# Shaping a minibinder against a Thermomonosporaceae thioesterase domain-containing protein

A tryptophan is the landmark of this site on a thioesterase domain-containing protein from Thermomonosporaceae. Its indole ring offers both a broad nonpolar face and a hydrogen-bond donor, and it sits on a helix beside loops rich in phenylalanine and proline.

Target sequence: MSVEAEAAELWNTLSGAELIQAIADGRFPEISDVNTHIGQVLVTAEPGRVEISWTPDEKLCNPGGTVHGGYIAMILDNAVCLAGASTCERFMPMLTLNLNVDYLRSVLAGQTYTVTGTCVHPGRTRMVSNAVITDAAGRPAAQASASVLPNKAFAR

Starting binder, 68 residues: MSPELEKMLDATLKIMLQNPDMDVDEAAEEYLRRQGRSGSEEAKKLIQTLNAFMFIALPKAMLRLRQQ

Computed backbone of the complex, before any changes:
Amino acid sequence: MSVEAEAAELWNTLSGAELIQAIADGRFPEISDVNTHIGQVLVTAEPGRVEISWTPDEKLCNPGGTVHGGYIAMILDNAVCLAGASTCERFMPMLTLNLNVDYLRSVLAGQTYTVTGTCVHPGRTRMVSNAVITDAAGRPAAQASASVLPNKAFAR
Amino acid sequence: MSPELEKMLDATLKIMLQNPDMDVDEAAEEYLRRQGRSGSEEAKKLIQTLNAFMFIALPKAMLRLRQQ
């Protein structure tokens, strides 16, 4: 079976959470170059919850030496979308309808953060998810709330 | 990705852009129907493969279509 056929089988048989875990385990390809660019590392996925490890590179910083808020928003957006996708019978990309970000503490390049996404309302047409970035001491650096919905073009 | 799969993805995407109400499976089925290849087990597997790779390949496929 070709590498393409093996990936297609996983895509069409795994649940949303199982497919995200397959990406984390290297059993399925990374779904976006931008995720690799910002240094996102998927760790675990289960229905309604995903965990990402993030050690931002200094290239992501403002001139003042802290990580740009746009990149913080981007990884929070990834976490809320993956949390929504993790509740689905089959993985579907998510479309973000809104994202509200609270910046609580500076994020520093070279330090490792945990980004946790949680789907609190897995609605059929509108999902509500939250995400939080925590430092090694467990202190929140940023959080988000979001409404997302499945991209039904990929329904199956 | 094989050149054959890439070509099929580009053709499927073109159908989707022309038919915005079609999902990926419907567009892939339509592509294969135009090729006289619909209805077989091989066609079903191709549709599954096209669905799986459309999301990953979309940015490059869109770029290629815009350059035509």

All structures and binding outcomes here are computed, not measured. The binder's third helix lies against target Trp11 and its neighbours, while the start of its second helix meets target Ala153 and Phe154. Each candidate is compared with the parent sequence, meaning the best design so far.

## 1. Histidine in place of Met54

Histidine in place of Met54 makes the binder's predicted binding worse. Methionine, on the third helix, rests against target Phe154, whereas the histidine variant cannot be placed reliably. A flexible, nonpolar chain probably suits that ring better than a polar imidazole.

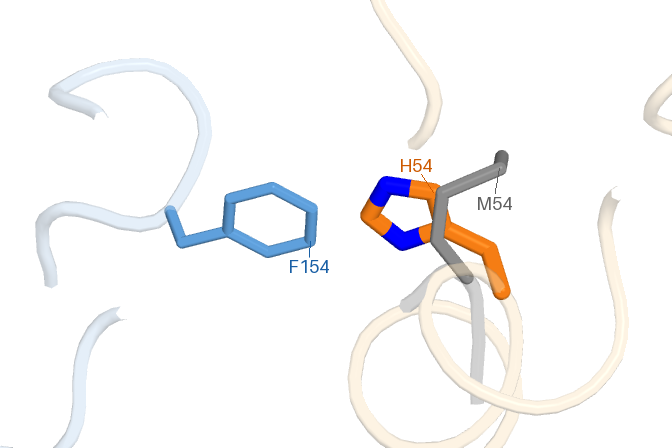
Histidine (orange) in place of binder Met54 (gray), with target Phe154 in blue. Throughout, dashed lines are the polar contacts of just the one model drawn; a bond that most other predictions lack is treated as absent in the text.

## 2. Leucine in place of Asn51

As I read the prediction, leucine in place of Asn51 is a loss for binding. This third-helix asparagine hydrogen-bonds to target Trp11. Leucine is similar in size but its side chain cannot make that bond, which may be why no convincing complex emerges.

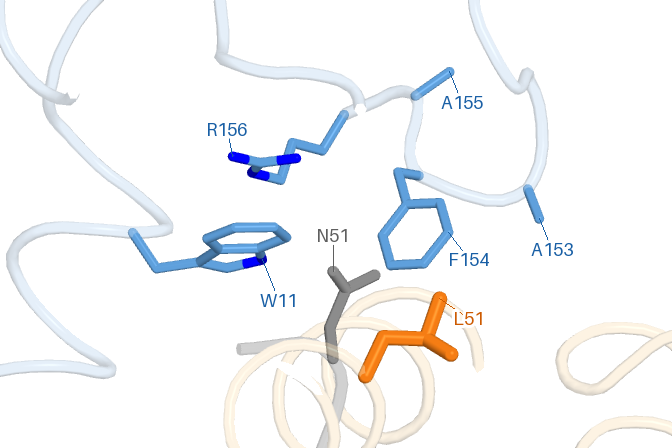
Leucine in place of binder Asn51, with target Trp11 and Ala153 through Arg156.

## 3. Leucine in place of Phe55

Leucine in place of Phe55 leaves the modelled binding neither tighter nor looser. Both side chains reach from the third helix to target Trp11, Ile31, Pro93 and Phe154, so aromaticity seems dispensable in this hydrophobic patch. Elsewhere, binder Leu5 loses touch with target Glu4. With nothing gained, the parent sequence keeps phenylalanine.

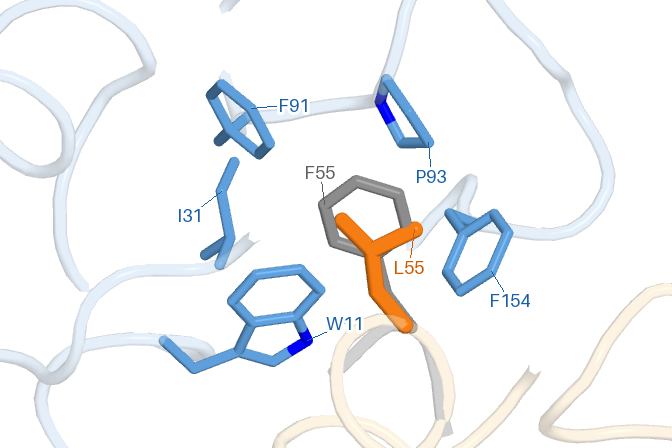
Leucine in place of binder Phe55, with target Trp11, Ile31, Phe91, Pro93 and Phe154.

## 4. Tyrosine in place of Asn51

Against the parent sequence, tyrosine in place of Asn51 is computed to be worse. Asparagine's hydrogen bond to target Trp11 gives way to an uncertain binding arrangement. Tyrosine can also hydrogen-bond, but its hydroxyl sits beyond a bulky ring, probably too far out to substitute.

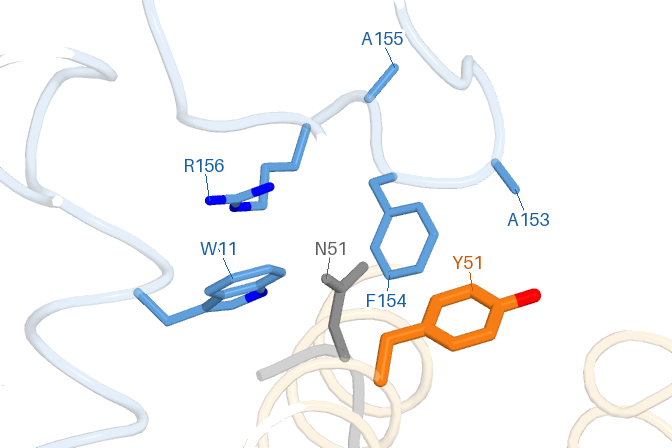
Tyrosine in place of binder Asn51, with target Trp11 and Ala153 through Arg156.

## 5. Threonine in place of Asp23

With threonine in place of Asp23, the binder is expected to bind more strongly. Both residues lean on target Ala153 from the loop just before the second helix, so the contacts do not explain the gain. A small polar group without a charge may suit the spot better. Thr23 joins the parent sequence.

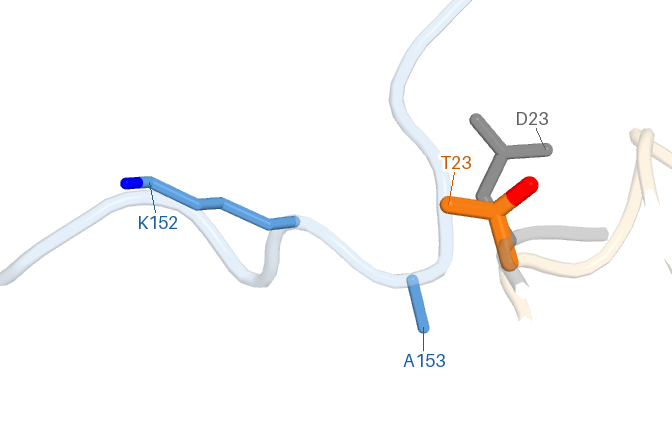
Threonine in place of binder Asp23, with target Lys152 and Ala153.

## 6. Leucine in place of Val24

Carrying leucine in place of Val24, the binder is predicted to bind worse than the parent sequence. Valine, at the start of the second helix, touches target Phe154 and makes a backbone-to-backbone hydrogen bond with target Ala153. The leucine variant finds no dependable position, perhaps because its longer side chain holds the backbones apart.

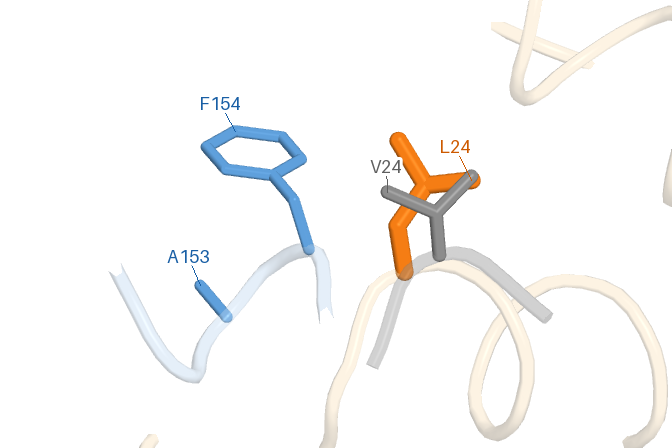
Leucine in place of binder Val24, with target Ala153 and Phe154.

## 7. Phenylalanine in place of Asn51

Phenylalanine in place of Asn51 makes the computed binding far worse. Its ring cannot reproduce asparagine's hydrogen bond to target Trp11, and the complex is poorly defined. Together with leucine and tyrosine, this suggests that the position needs both compactness and polarity.

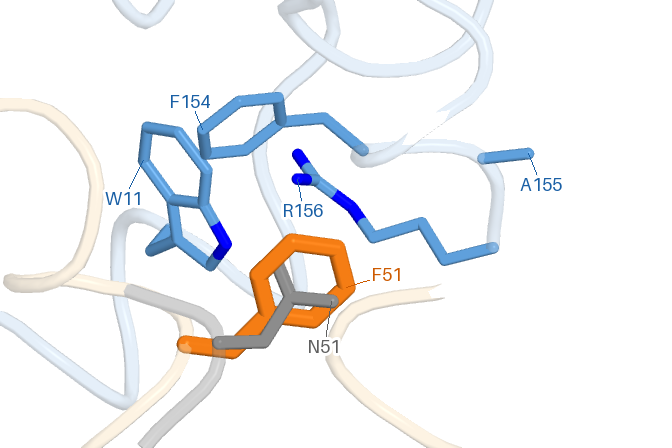
Phenylalanine in place of binder Asn51, with target Trp11 and Phe154 through Arg156.

## 8. Leucine in place of Phe53

I read leucine in place of Phe53 as a large gain in predicted binding. From the third helix, phenylalanine lies against target Glu4 and Ala7, while leucine touches only Glu4. The backbone hydrogen bond between binder Ser2 and target Glu4 also disappears. Lost contacts hardly explain an improvement, but a smaller side chain may let the helix settle more comfortably. Leu53 is carried forward with Thr23.

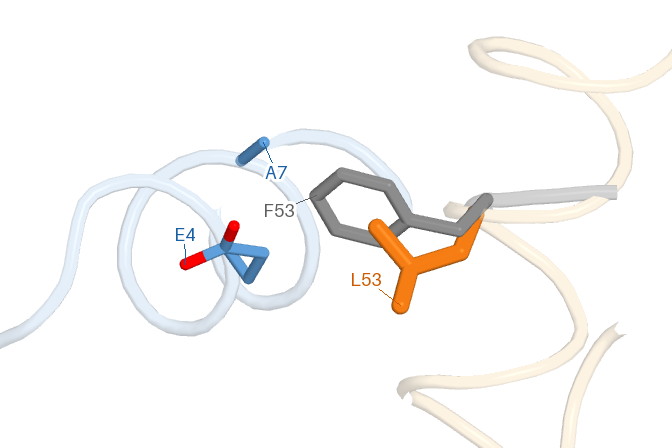
Leucine in place of binder Phe53, with target Glu4 and Ala7.

## 9. Tryptophan in place of Met54

Tryptophan in place of Met54 is expected to give a far looser binder than the parent sequence. Methionine fits against target Phe154, but with tryptophan the model yields no trustworthy arrangement. Since histidine also falls short, the shared problem may be a rigid ring where a pliable chain is needed.

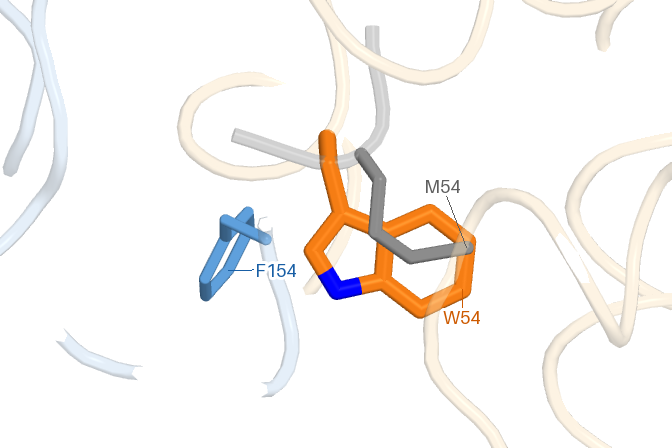
Tryptophan in place of binder Met54, with target Phe154.

## 10. Asparagine in place of Met1

Set beside the parent sequence, asparagine in place of Met1 comes out worse in the prediction. In the current parent, this terminal loop residue has a backbone hydrogen bond to target Glu4, whereas asparagine keeps no lasting contact. Because that bond uses the backbone, the side chain presumably acts indirectly, by influencing how the terminus lies.

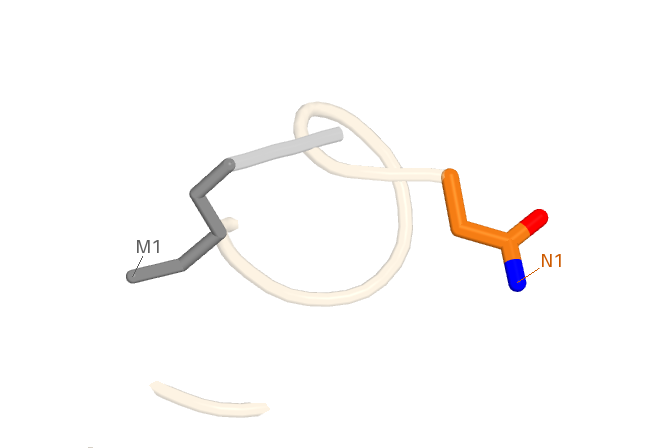
Asparagine in place of binder Met1, with the old binder laid onto the new pose and no target residue near enough to draw.

## 11. Histidine in place of Gln48

Given histidine in place of Gln48, the binder is predicted to hold the target less strongly. Either residue, on the third helix, rests against target Asn12 and makes a backbone hydrogen bond to it. The contacts leave this loss unexplained.

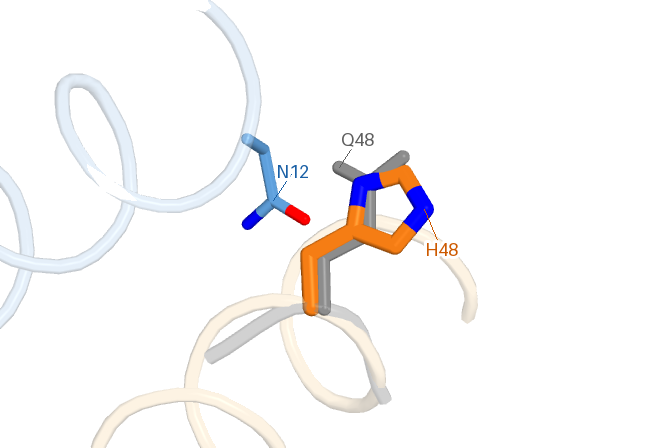
Histidine in place of binder Gln48, with target Asn12.

## 12. Serine in place of Asp25

Carrying serine in place of Asp25, the binder is modelled as binding worse. Both residues only graze target Ala155 and Arg156 from the second helix. Aspartate's negative charge may nevertheless attract the arginine, since electrostatic interactions do not require close packing.

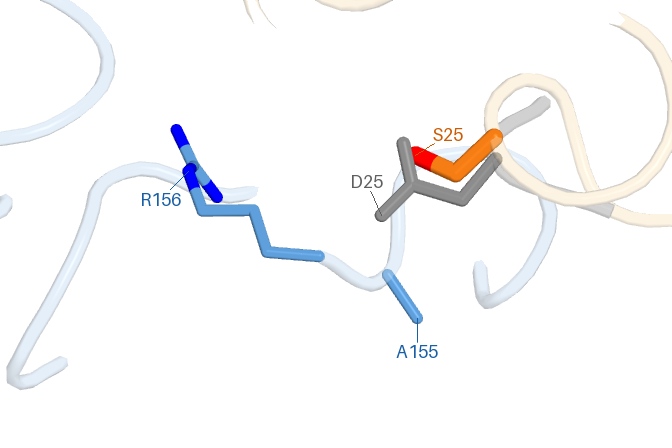
Serine in place of binder Asp25, with target Ala155 and Arg156.

## 13. Alanine in place of Thr23

Alanine in place of Thr23 makes the predicted binding worse. The loop still touches target Ala153, so the cause may lie within the binder. A hydroxyl just before a helix can cap its exposed backbone amides, and alanine has none to offer.

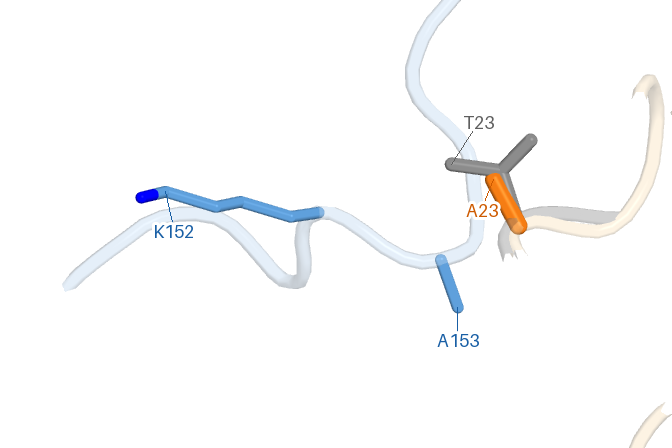
Alanine in place of binder Thr23, with target Lys152 and Ala153.

## 14. Glutamate in place of Thr49

To my eye, glutamate in place of Thr49 is a large loss for computed binding. This third-helix position still meets target Ala8, but binder Leu5 no longer rests on target Glu4, nor binder Gln48 on target Asn12. A long, negative side chain may crowd the helices or repel Glu4, disturbing the surrounding fit.

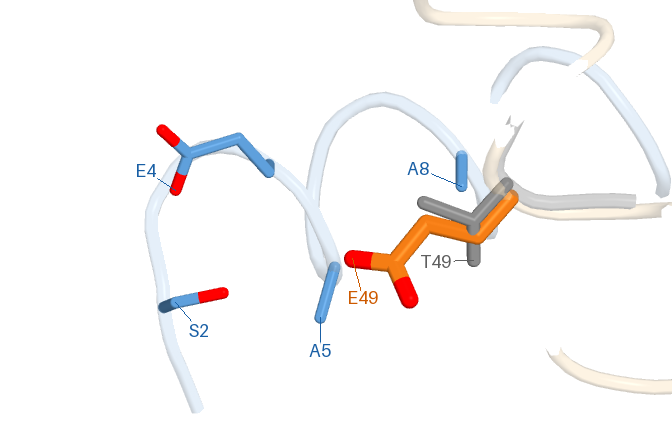
Glutamate in place of binder Thr49, with target Ser2, Glu4, Ala5 and Ala8.

## 15. Threonine in place of Asp25

Threonine in place of Asp25 is predicted to make a looser binder than the parent sequence. Aspartate merely brushes target Ala155 and Arg156, while threonine hydrogen-bonds to the backbone of Ala155. Serine and threonine both remove the charge and both lose, suggesting that the charge is worth more than the added bond.

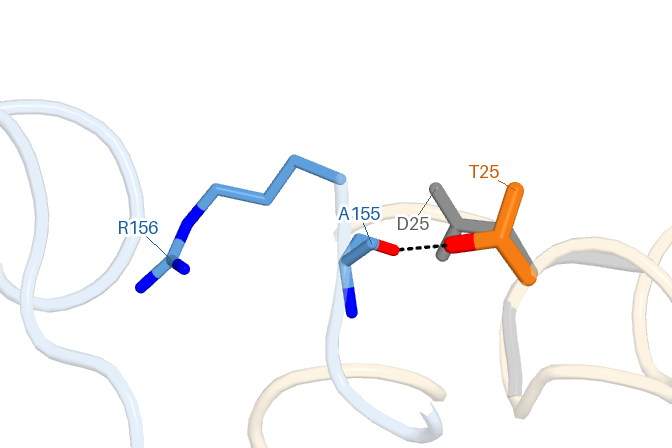
Threonine in place of binder Asp25, with target Ala155 and Arg156.

## 16. Tyrosine in place of Ala57

Compared with the parent sequence, tyrosine in place of Ala57 is computed to be better. Alanine makes no consistent target contact, but tyrosine reaches from the third helix to hydrogen-bond with target Glu4. Pairing a hydroxyl donor with that carboxylate plausibly outweighs the loss of binder Leu5's contact with the same residue. Tyr57 joins the parent sequence.

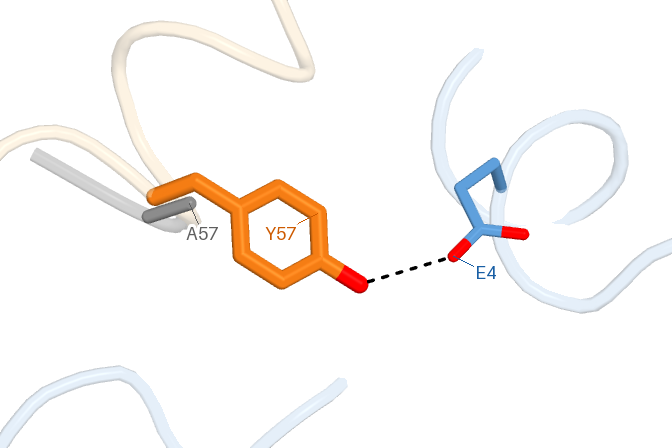
Tyrosine in place of binder Ala57, with target Glu4.

## 17. Serine in place of Thr23

With serine in place of Thr23, the binder is expected to bind about as strongly. Contact with target Ala153 persists, as it does for every residue tried here. Serine matches threonine while alanine and aspartate trail it, which points to a small, uncharged side chain with a hydroxyl. Helix capping alone is unlikely to explain this, because aspartate also caps well. Thr23 stays.

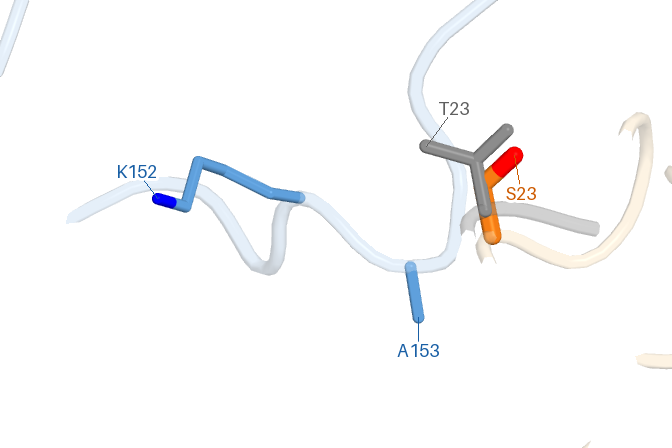
Serine in place of binder Thr23, with target Lys152 and Ala153.

## What the target wants from a binder

The best design overall combines Thr23, Leu53 and Tyr57. It is predicted to bind far better than the starting binder, with a confidently modelled interface.

Final binder: MSPELEKMLDATLKIMLQNPDMTVDEAAEEYLRRQGRSGSEEAKKLIQTLNALMFIYLPKAMLRLRQQ

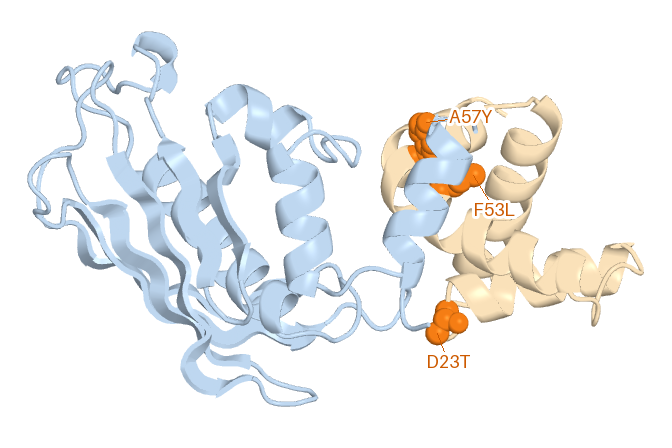
The final complex, with the target in pale blue, the binder in pale orange and the side chains that differ from the start as orange spheres.

The predictions favor a third helix that presents nonpolar side chains to the target's hydrophobic patch. Binder Phe55 covers target Trp11, Phe28, Ile31, Phe91, Pro93 and Phe154, although leucine does about as well in the starting design. Around it, binder Ala52 meets target Ala8 and Trp11, binder Ile56 meets target Phe28, and the binder's flexible Met54 meets target Phe154.

Along the target's helix, they favor modest size and well-placed polar groups. Binder Asn51, Gln48 and Tyr57 hydrogen-bond to target Trp11, Asn12 and Glu4, respectively, while binder Thr49 rests on target Ala8 and binder Leu53 on target Glu4. Facing the target's C-terminal loop, the preferred binder has threonine or serine at 23, a compact valine at 24 whose backbone pairs with target Ala153, and a negative aspartate at 25.

The predictions argue against leucine or aromatic residues at binder position 51, histidine or tryptophan at 54, phenylalanine at 53 and glutamate at 49. They also disfavor histidine at 48, leucine at 24, alanine or aspartate at 23, neutral hydroxyl residues at 25 and asparagine at 1.